The target is ribosome-recycling factor from Actinomycetes, a protein that helps release ribosomes from messenger RNA after translation. The sequence used here may represent just one domain.

Target sequence: MGVNPTNDGTLIRVAVPQLTEERRRELVKQARHKGEEARVSVRNIRRKAMEELHRIRKEGEAGEDEVGRAEKDLEKTTHQYVTQIDELVKHKEGELLEV

The binder is a nanobody of 126 residues, numbered sequentially along its chain rather than by an antibody scheme.

Starting design: QVQLQESGGGLVQAGGSLRLSCAASGGTVQEYPMAWFRQAPGKAREFAAGISAYELDIDYEDSVKGRFTISRDNAKNTMYLQMNSLKPEDTAVYYCAAAKRSVGGEWYKLSNYNYWGKGTQVTVSS

In silico complex, binder last:
Amino acid sequence: MGVNPTNDGTLIRVAVPQLTEERRRELVKQARHKGEEARVSVRNIRRKAMEELHRIRKEGEAGEDEVGRAEKDLEKTTHQYVTQIDELVKHKEGELLEV
Amino acid sequence: QVQLQESGGGLVQAGGSLRLSCAASGGTVQEYPMAWFRQAPGKAREFAAGISAYELDIDYEDSVKGRFTISRDNAKNTMYLQMNSLKPEDTAVYYCAAAKRSVGGEWYKLSNYNYWGKGTQVTVSS
């Protein structure tokens, strides 16, 4: 479907093409893929940060309790971002598939 | 204190499957990394699979990769090990373990773990 502008001297109107059911399902698949990529990226950042915290503890650069708190905060924050990504994908799926 | 109890062990033929469970009581394990270790007769207790809090990091010993799947259900305070395509060399006592702190990628290190179950026997016949 194309853009169908109308110019009658007072208003220009642009019609946005409607998505077919087949196209909506393709976009849902893309959204799921992007969500998985984001989750993987967040987990990789978490992994690298966790390895650095372990090194800091082993090298005595910070106290055991301080590192322990940082580890718990990192895990909780990572989980929150992964959850937000899941909710965004779910919401987008709903928008694309609503009938 | 947290107490861990394994279940689901038994006798199975080669190529078969078993699902182990590790139920925690006396406290939540949601924030704890957890792991499965196994000990074959006459051998040291060795790492098999590990899972971080919130399932954000999962690791497997090479010989079980692709056949074993570790998971957890924090609502049930329980960890699982799905073991598929079992081989006679998988015969061992399987132990669950939990750590109060991050293991830092050193899943294999027994001293990282604060709580241990009593173990469940898995026997794979040829």

The site is a helical, highly charged surface running from the target's Arg43 to Val82. At the outset, the binder's CDR2 loop rests Tyr54 and Leu56 around target Glu75, while its Asp57 forms salt bridges with target Arg46 and Arg47. In CDR3, Arg101 pairs with target Glu64 and Asp65, Ser102 meets target Glu71, and Glu106 reaches target His54 and Lys58.

All structures and binding effects described here are computed, not measured. Each variant is made from the working design, the best so far, and compared with it. Swaps always name binder residues.

What does Ser52Gly/Leu56Tyr do in CDR2?

Prediction: The variant comes out far behind, with no reliable placement on the target. Ser52 only grazes the target, but Leu56 lies against target Arg46, Glu75 and Thr78. Tyrosine may be too large there, or glycine may loosen the loop.

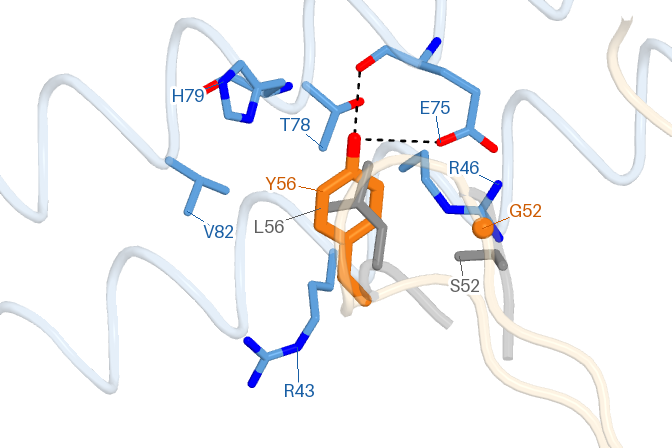
Leu56Tyr and Ser52Gly near target Arg46, Glu75 and Thr78, with old side chains gray, new ones orange and target residues blue. Here and below, any dashes link polar atoms that lie close in one sampled model; the text counts only contacts that most of the models share.

How does Asp57Trp/Ser102Lys fare?

Prediction: Binding is sharply diminished, and the modelled complex is uncertain. Tryptophan cannot keep Asp57's salt bridges to target Arg46 and Arg47, while lysine puts a long, positive side chain where little Ser102 meets target Glu71. Either could be responsible.

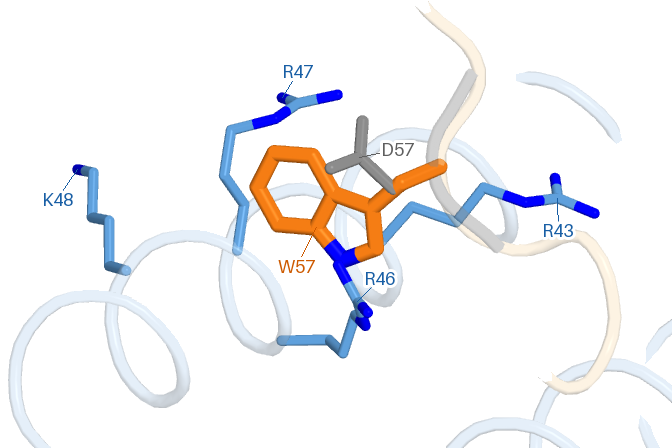
Asp57Trp near target Arg43, Arg46 and Arg47, with the variant laid onto the earlier design's pose.

What follows from Glu31Trp in CDR1 together with Val103Asp in CDR3?

Prediction: This is a much poorer predicted binder, lacking a dependable binding position. Glu31 only brushes target Lys72, and Val103 does the same at target His54, so these faint contacts do not explain the loss.

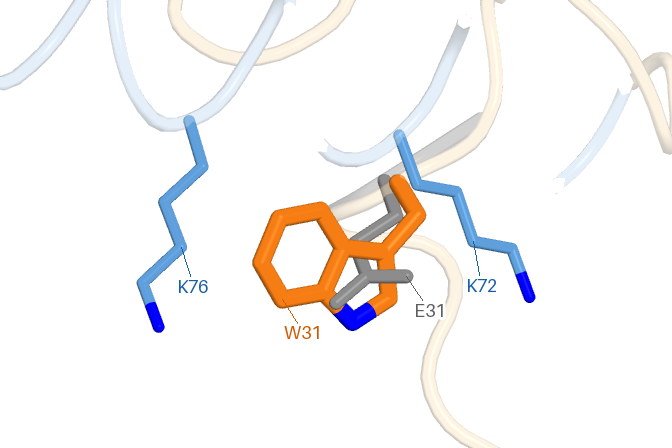
Glu31Trp beside target Lys72 and Lys76.

What happens with Ser102Asp alone?

Prediction: Predicted affinity is higher. Aspartate keeps serine's backbone hydrogen bond to target Glu71 and adds a salt bridge to Arg46, a hydrogen bond to His54 and contact with Met50. These seem to outweigh the nearby negative charge of target Glu75 and the loss of binder Glu106's salt bridge to Lys58. The swap enters the working design.

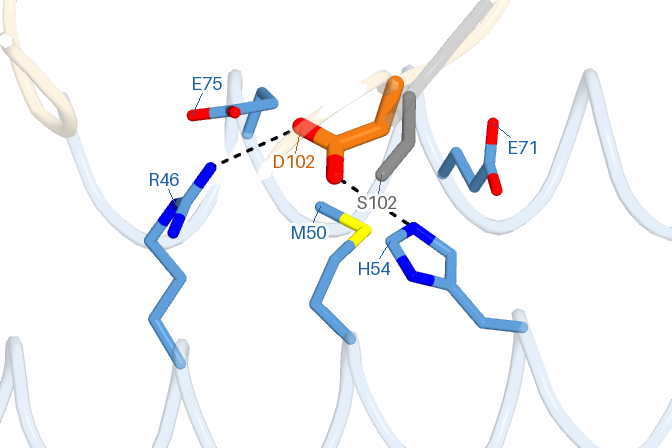
Ser102Asp among target Arg46, Met50, His54, Glu71 and Glu75.

What about neighbouring histidines in CDR2, Glu55His/Leu56His?

Prediction: A large predicted loss follows, and the binder finds no convincing position. Glu55 hardly reaches target Arg43, whereas Leu56 nestles against target Arg46, Glu75, Thr78 and His79. A polar ring may replace that greasy side chain poorly, though the swaps are not tested apart.

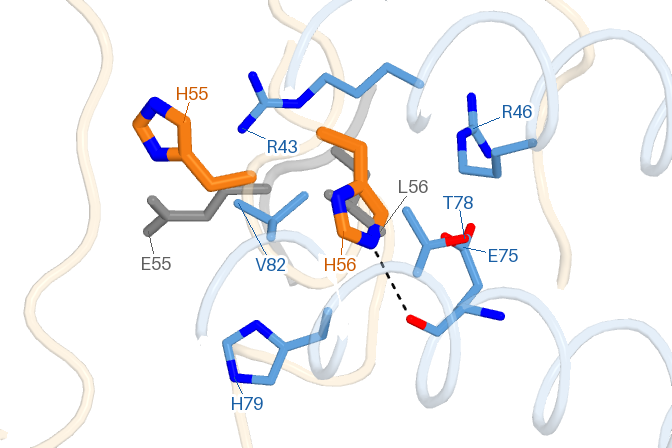
Leu56His and Glu55His near target Arg43, Arg46, Glu75, Thr78 and His79.

How does Asp102Trp compare?

Prediction: It comes out behind. Tryptophan lies against target Met50, Glu51 and Glu71 and keeps the backbone hydrogen bond, but gives up the bonds to Arg46 and His54. Binder Asp57 resumes pairing with Arg46, which apparently does not compensate fully.

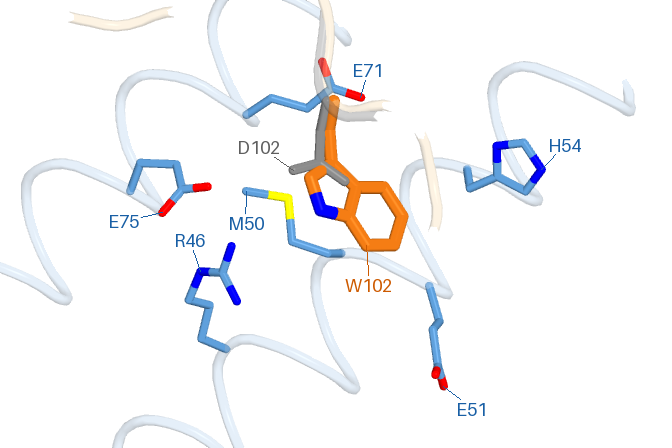
Asp102Trp near target Arg46, Met50, Glu51, His54 and Glu71.

What is the effect of Tyr54Gly/Asp57Gly?

Prediction: Predicted affinity is much lower, with no trustworthy arrangement of the complex. Tyr54's ring no longer covers target Glu75, Lys76 and His79. Asp57 by now only skims target Arg46, but the paired glycines may also make CDR2 too flexible.

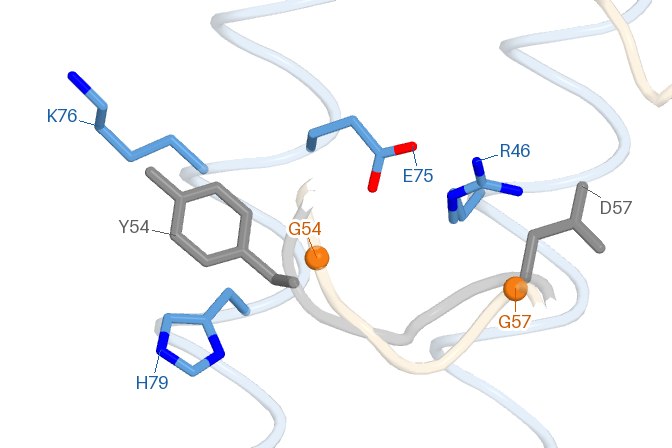
Tyr54Gly and Asp57Gly near target Arg46, Glu75, Lys76 and His79, overlaid on the earlier design's pose.

And Tyr54Gln by itself?

Prediction: The variant is a poorer predicted binder. Glutamine still touches target Glu75 and His79 but loses Lys76. New hydrogen bonds to Glu75, from this position's backbone and from binder Ser52, do not rescue it, suggesting that the broad aromatic face is worth more.

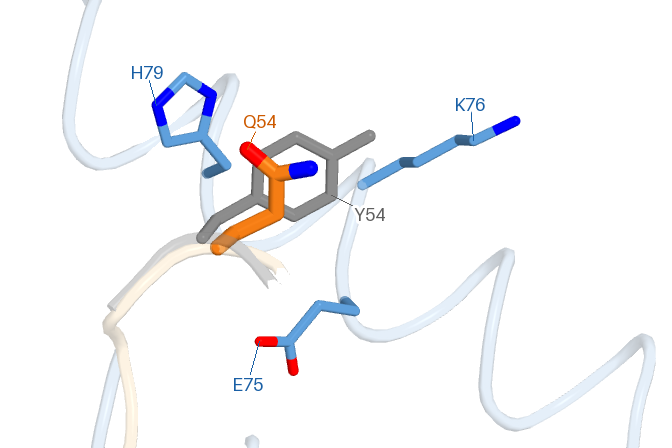
Tyr54Gln beside target Glu75, Lys76 and His79.

Where does Asp57Met leave the design?

Prediction: It falls far behind. Both side chains make only glancing contact with target Arg46, so direct contacts explain little. Elsewhere, binder Leu56 slips off Arg46 and binder Arg101 gains contact with target Glu64. Aspartate may help by shaping the loop or offsetting the target's positive charge.

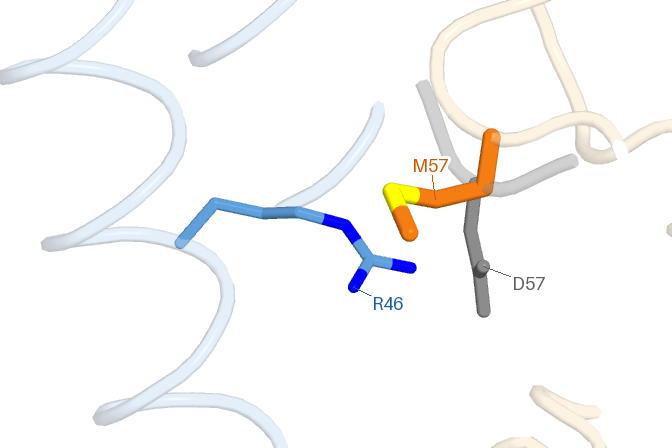
Asp57Met beside target Arg46.

What comes of Tyr32Leu in CDR1 with Arg101Phe in CDR3?

Prediction: The pair gives a predicted gain. In the working design, Arg101 sits against the similarly charged target Arg57. Phenylalanine removes that repulsion and spreads across target Arg57, Glu64, Gly68 and Glu71, while position 32 goes from grazing target Lys72 to no lasting contact. Binder Glu106 also takes over Asp102's hydrogen bond to target His54. The ring is a plausible cause, though not isolated here, and both swaps are carried forward.

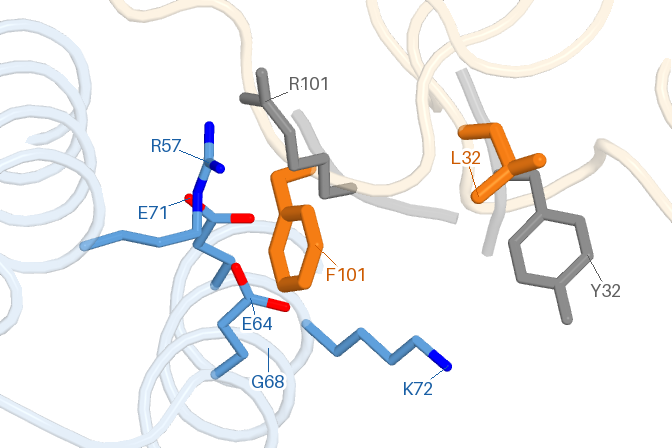
Arg101Phe and Tyr32Leu near target Arg57, Glu64, Gly68, Glu71 and Lys72.

What does Phe101Gly do?

Prediction: The swap is predicted to diminish binding greatly. Of the patch the ring covers, glycine keeps only a faint touch on target Glu71. Binder Leu56 also loses target His79, and binder Glu106 its hydrogen bond to target His54, hinting that the ring steadies the wider interface.

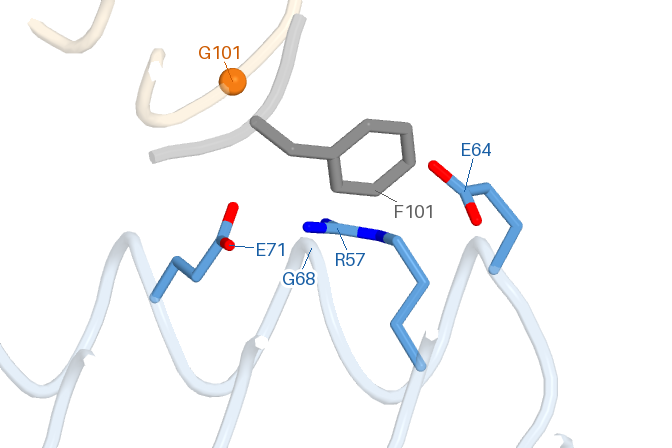
Phe101Gly near target Arg57, Glu64, Gly68 and Glu71.

How does Tyr54Arg/Phe101Tyr turn out?

Prediction: The predicted loss is large, and the binder's placement is unresolved. Arginine replaces the ring on target Glu75 and His79, bringing positive charge near Lys76, while tyrosine adds a hydroxyl that may not fit around target Gly68. Their effects cannot be separated.

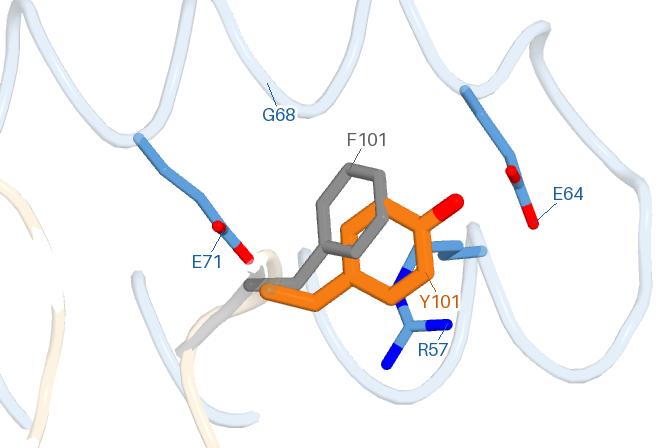
Phe101Tyr near target Arg57, Glu64, Gly68 and Glu71, superimposed on the earlier design's pose.

What results from Ala53Gly in CDR2 with Gly104Asn in CDR3?

Prediction: This variant comes out ahead. Both old residues make only marginal contact. Now Gly53 forms a backbone hydrogen bond to target Glu75, perhaps because it can approach more closely, and Asn104 rests on target His54. Binder Tyr54 regains target Lys76, although some contacts disappear, including binder Glu31's salt bridge to target Lys72. Neither swap can be credited alone, and both join the working design.

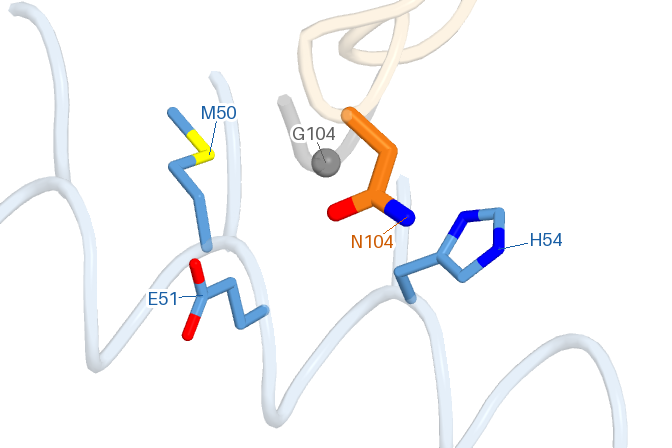
Gly104Asn beside target Met50, Glu51 and His54.

What about tyrosines in both loops, Leu56Tyr/Asp102Tyr?

Prediction: Predicted affinity drops steeply, and no credible complex emerges. Leu56 fits against target Arg46, Glu75 and Thr78, and Asp102 pairs with that same arginine. Tyrosines cannot supply the salt bridge and may crowd this shared region.

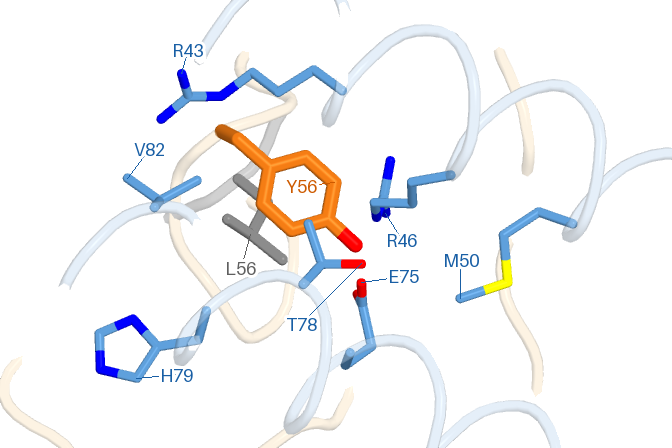
Leu56Tyr near target Arg46, Glu75 and Thr78, shown on the earlier design's pose.

How does Asp102Val fare?

Prediction: It is a far poorer predicted binder. Valine touches target Met50, Glu71 and Glu75, but loses the salt bridge to Arg46 and the backbone hydrogen bond to Glu71. Binder Gly53's bond to Glu75 and Phe101's contact with Arg57 go too. As with tryptophan, nonpolar contact seems unable to replace the charge pair.

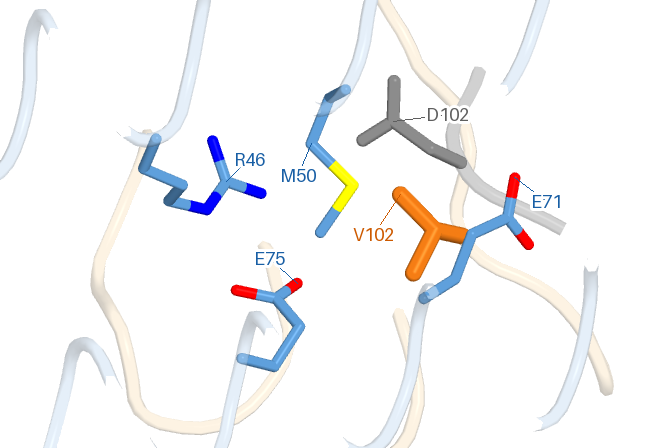
Asp102Val among target Arg46, Met50, Glu71 and Glu75.

What is the outcome of Glu31Lys/Gly53Asn?

Prediction: The variant trails by a wide margin, without a well-defined binding mode. Glu31 lies against target Lys72, which a lysine could repel. Asparagine adds bulk where Gly53's backbone bonds to target Glu75. Either change might disrupt the fit.

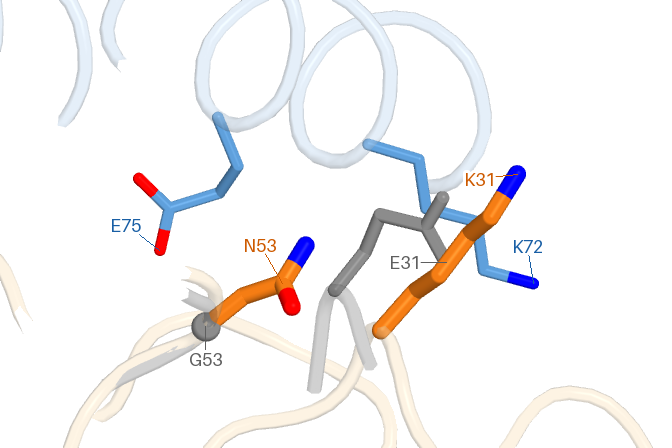
Glu31Lys and Gly53Asn near target Lys72 and Glu75, placed on the earlier design's pose.

What happens with Phe101Val?

Prediction: Predicted binding is much weaker. Valine keeps contact with target Arg57 but no longer reaches Glu64, Gly68 or Glu71. Together with the glycine result, this suggests that the position needs breadth as well as nonpolar character.

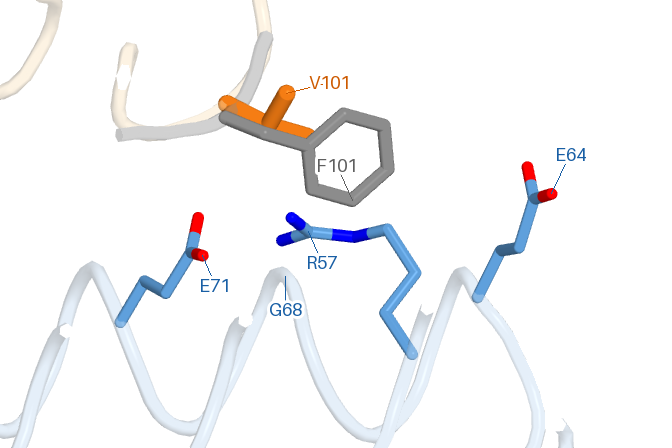
Phe101Val near target Arg57, Glu64, Gly68 and Glu71.

The best design overall carries Tyr32Leu/Ala53Gly/Arg101Phe/Ser102Asp/Gly104Asn. It comes out far ahead of the start in the prediction, and its interface is modelled with confidence.

Final design: QVQLQESGGGLVQAGGSLRLSCAASGGTVQELPMAWFRQAPGKAREFAAGISGYELDIDYEDSVKGRFTISRDNAKNTMYLQMNSLKPEDTAVYYCAAAKFDVNGEWYKLSNYNYWGKGTQVTVSS

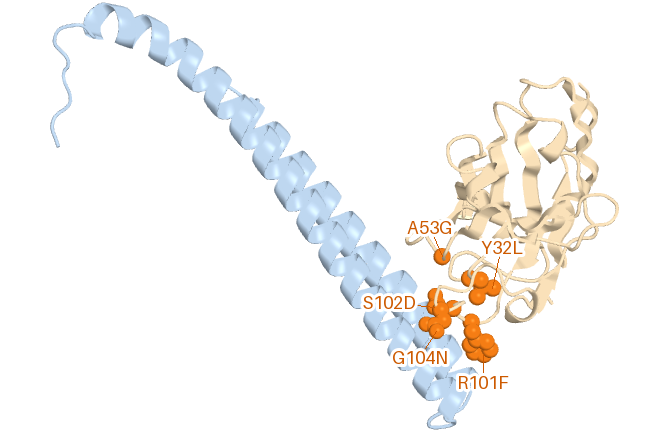
The whole final complex, with the target pale blue, the binder pale orange and side chains that differ from the start as orange spheres.

For this target, the predictions favor a binder that covers the charged helices with well-fitted nonpolar side chains and adds a precisely placed acid. In CDR3, that means phenylalanine at 101, spanning target Arg57, Glu64, Gly68 and Glu71, and aspartate at 102, pairing with target Arg46. In CDR2, it means tyrosine at 54 over target Glu75, Lys76 and His79, with leucine at 56 against target Arg46, Glu75 and Thr78. Binder Leu56, Gly53, Asn104 and Glu31 all contribute contacts, but the evidence for each comes only from paired swaps.

The predictions argue against shrinking position 101, trading the acid at 102 for a nonpolar group, or replacing the ring at 54 with glutamine. They also favor keeping Asp57 despite its faint contact, and caution against rings at 56, which appear only in variants with large predicted losses.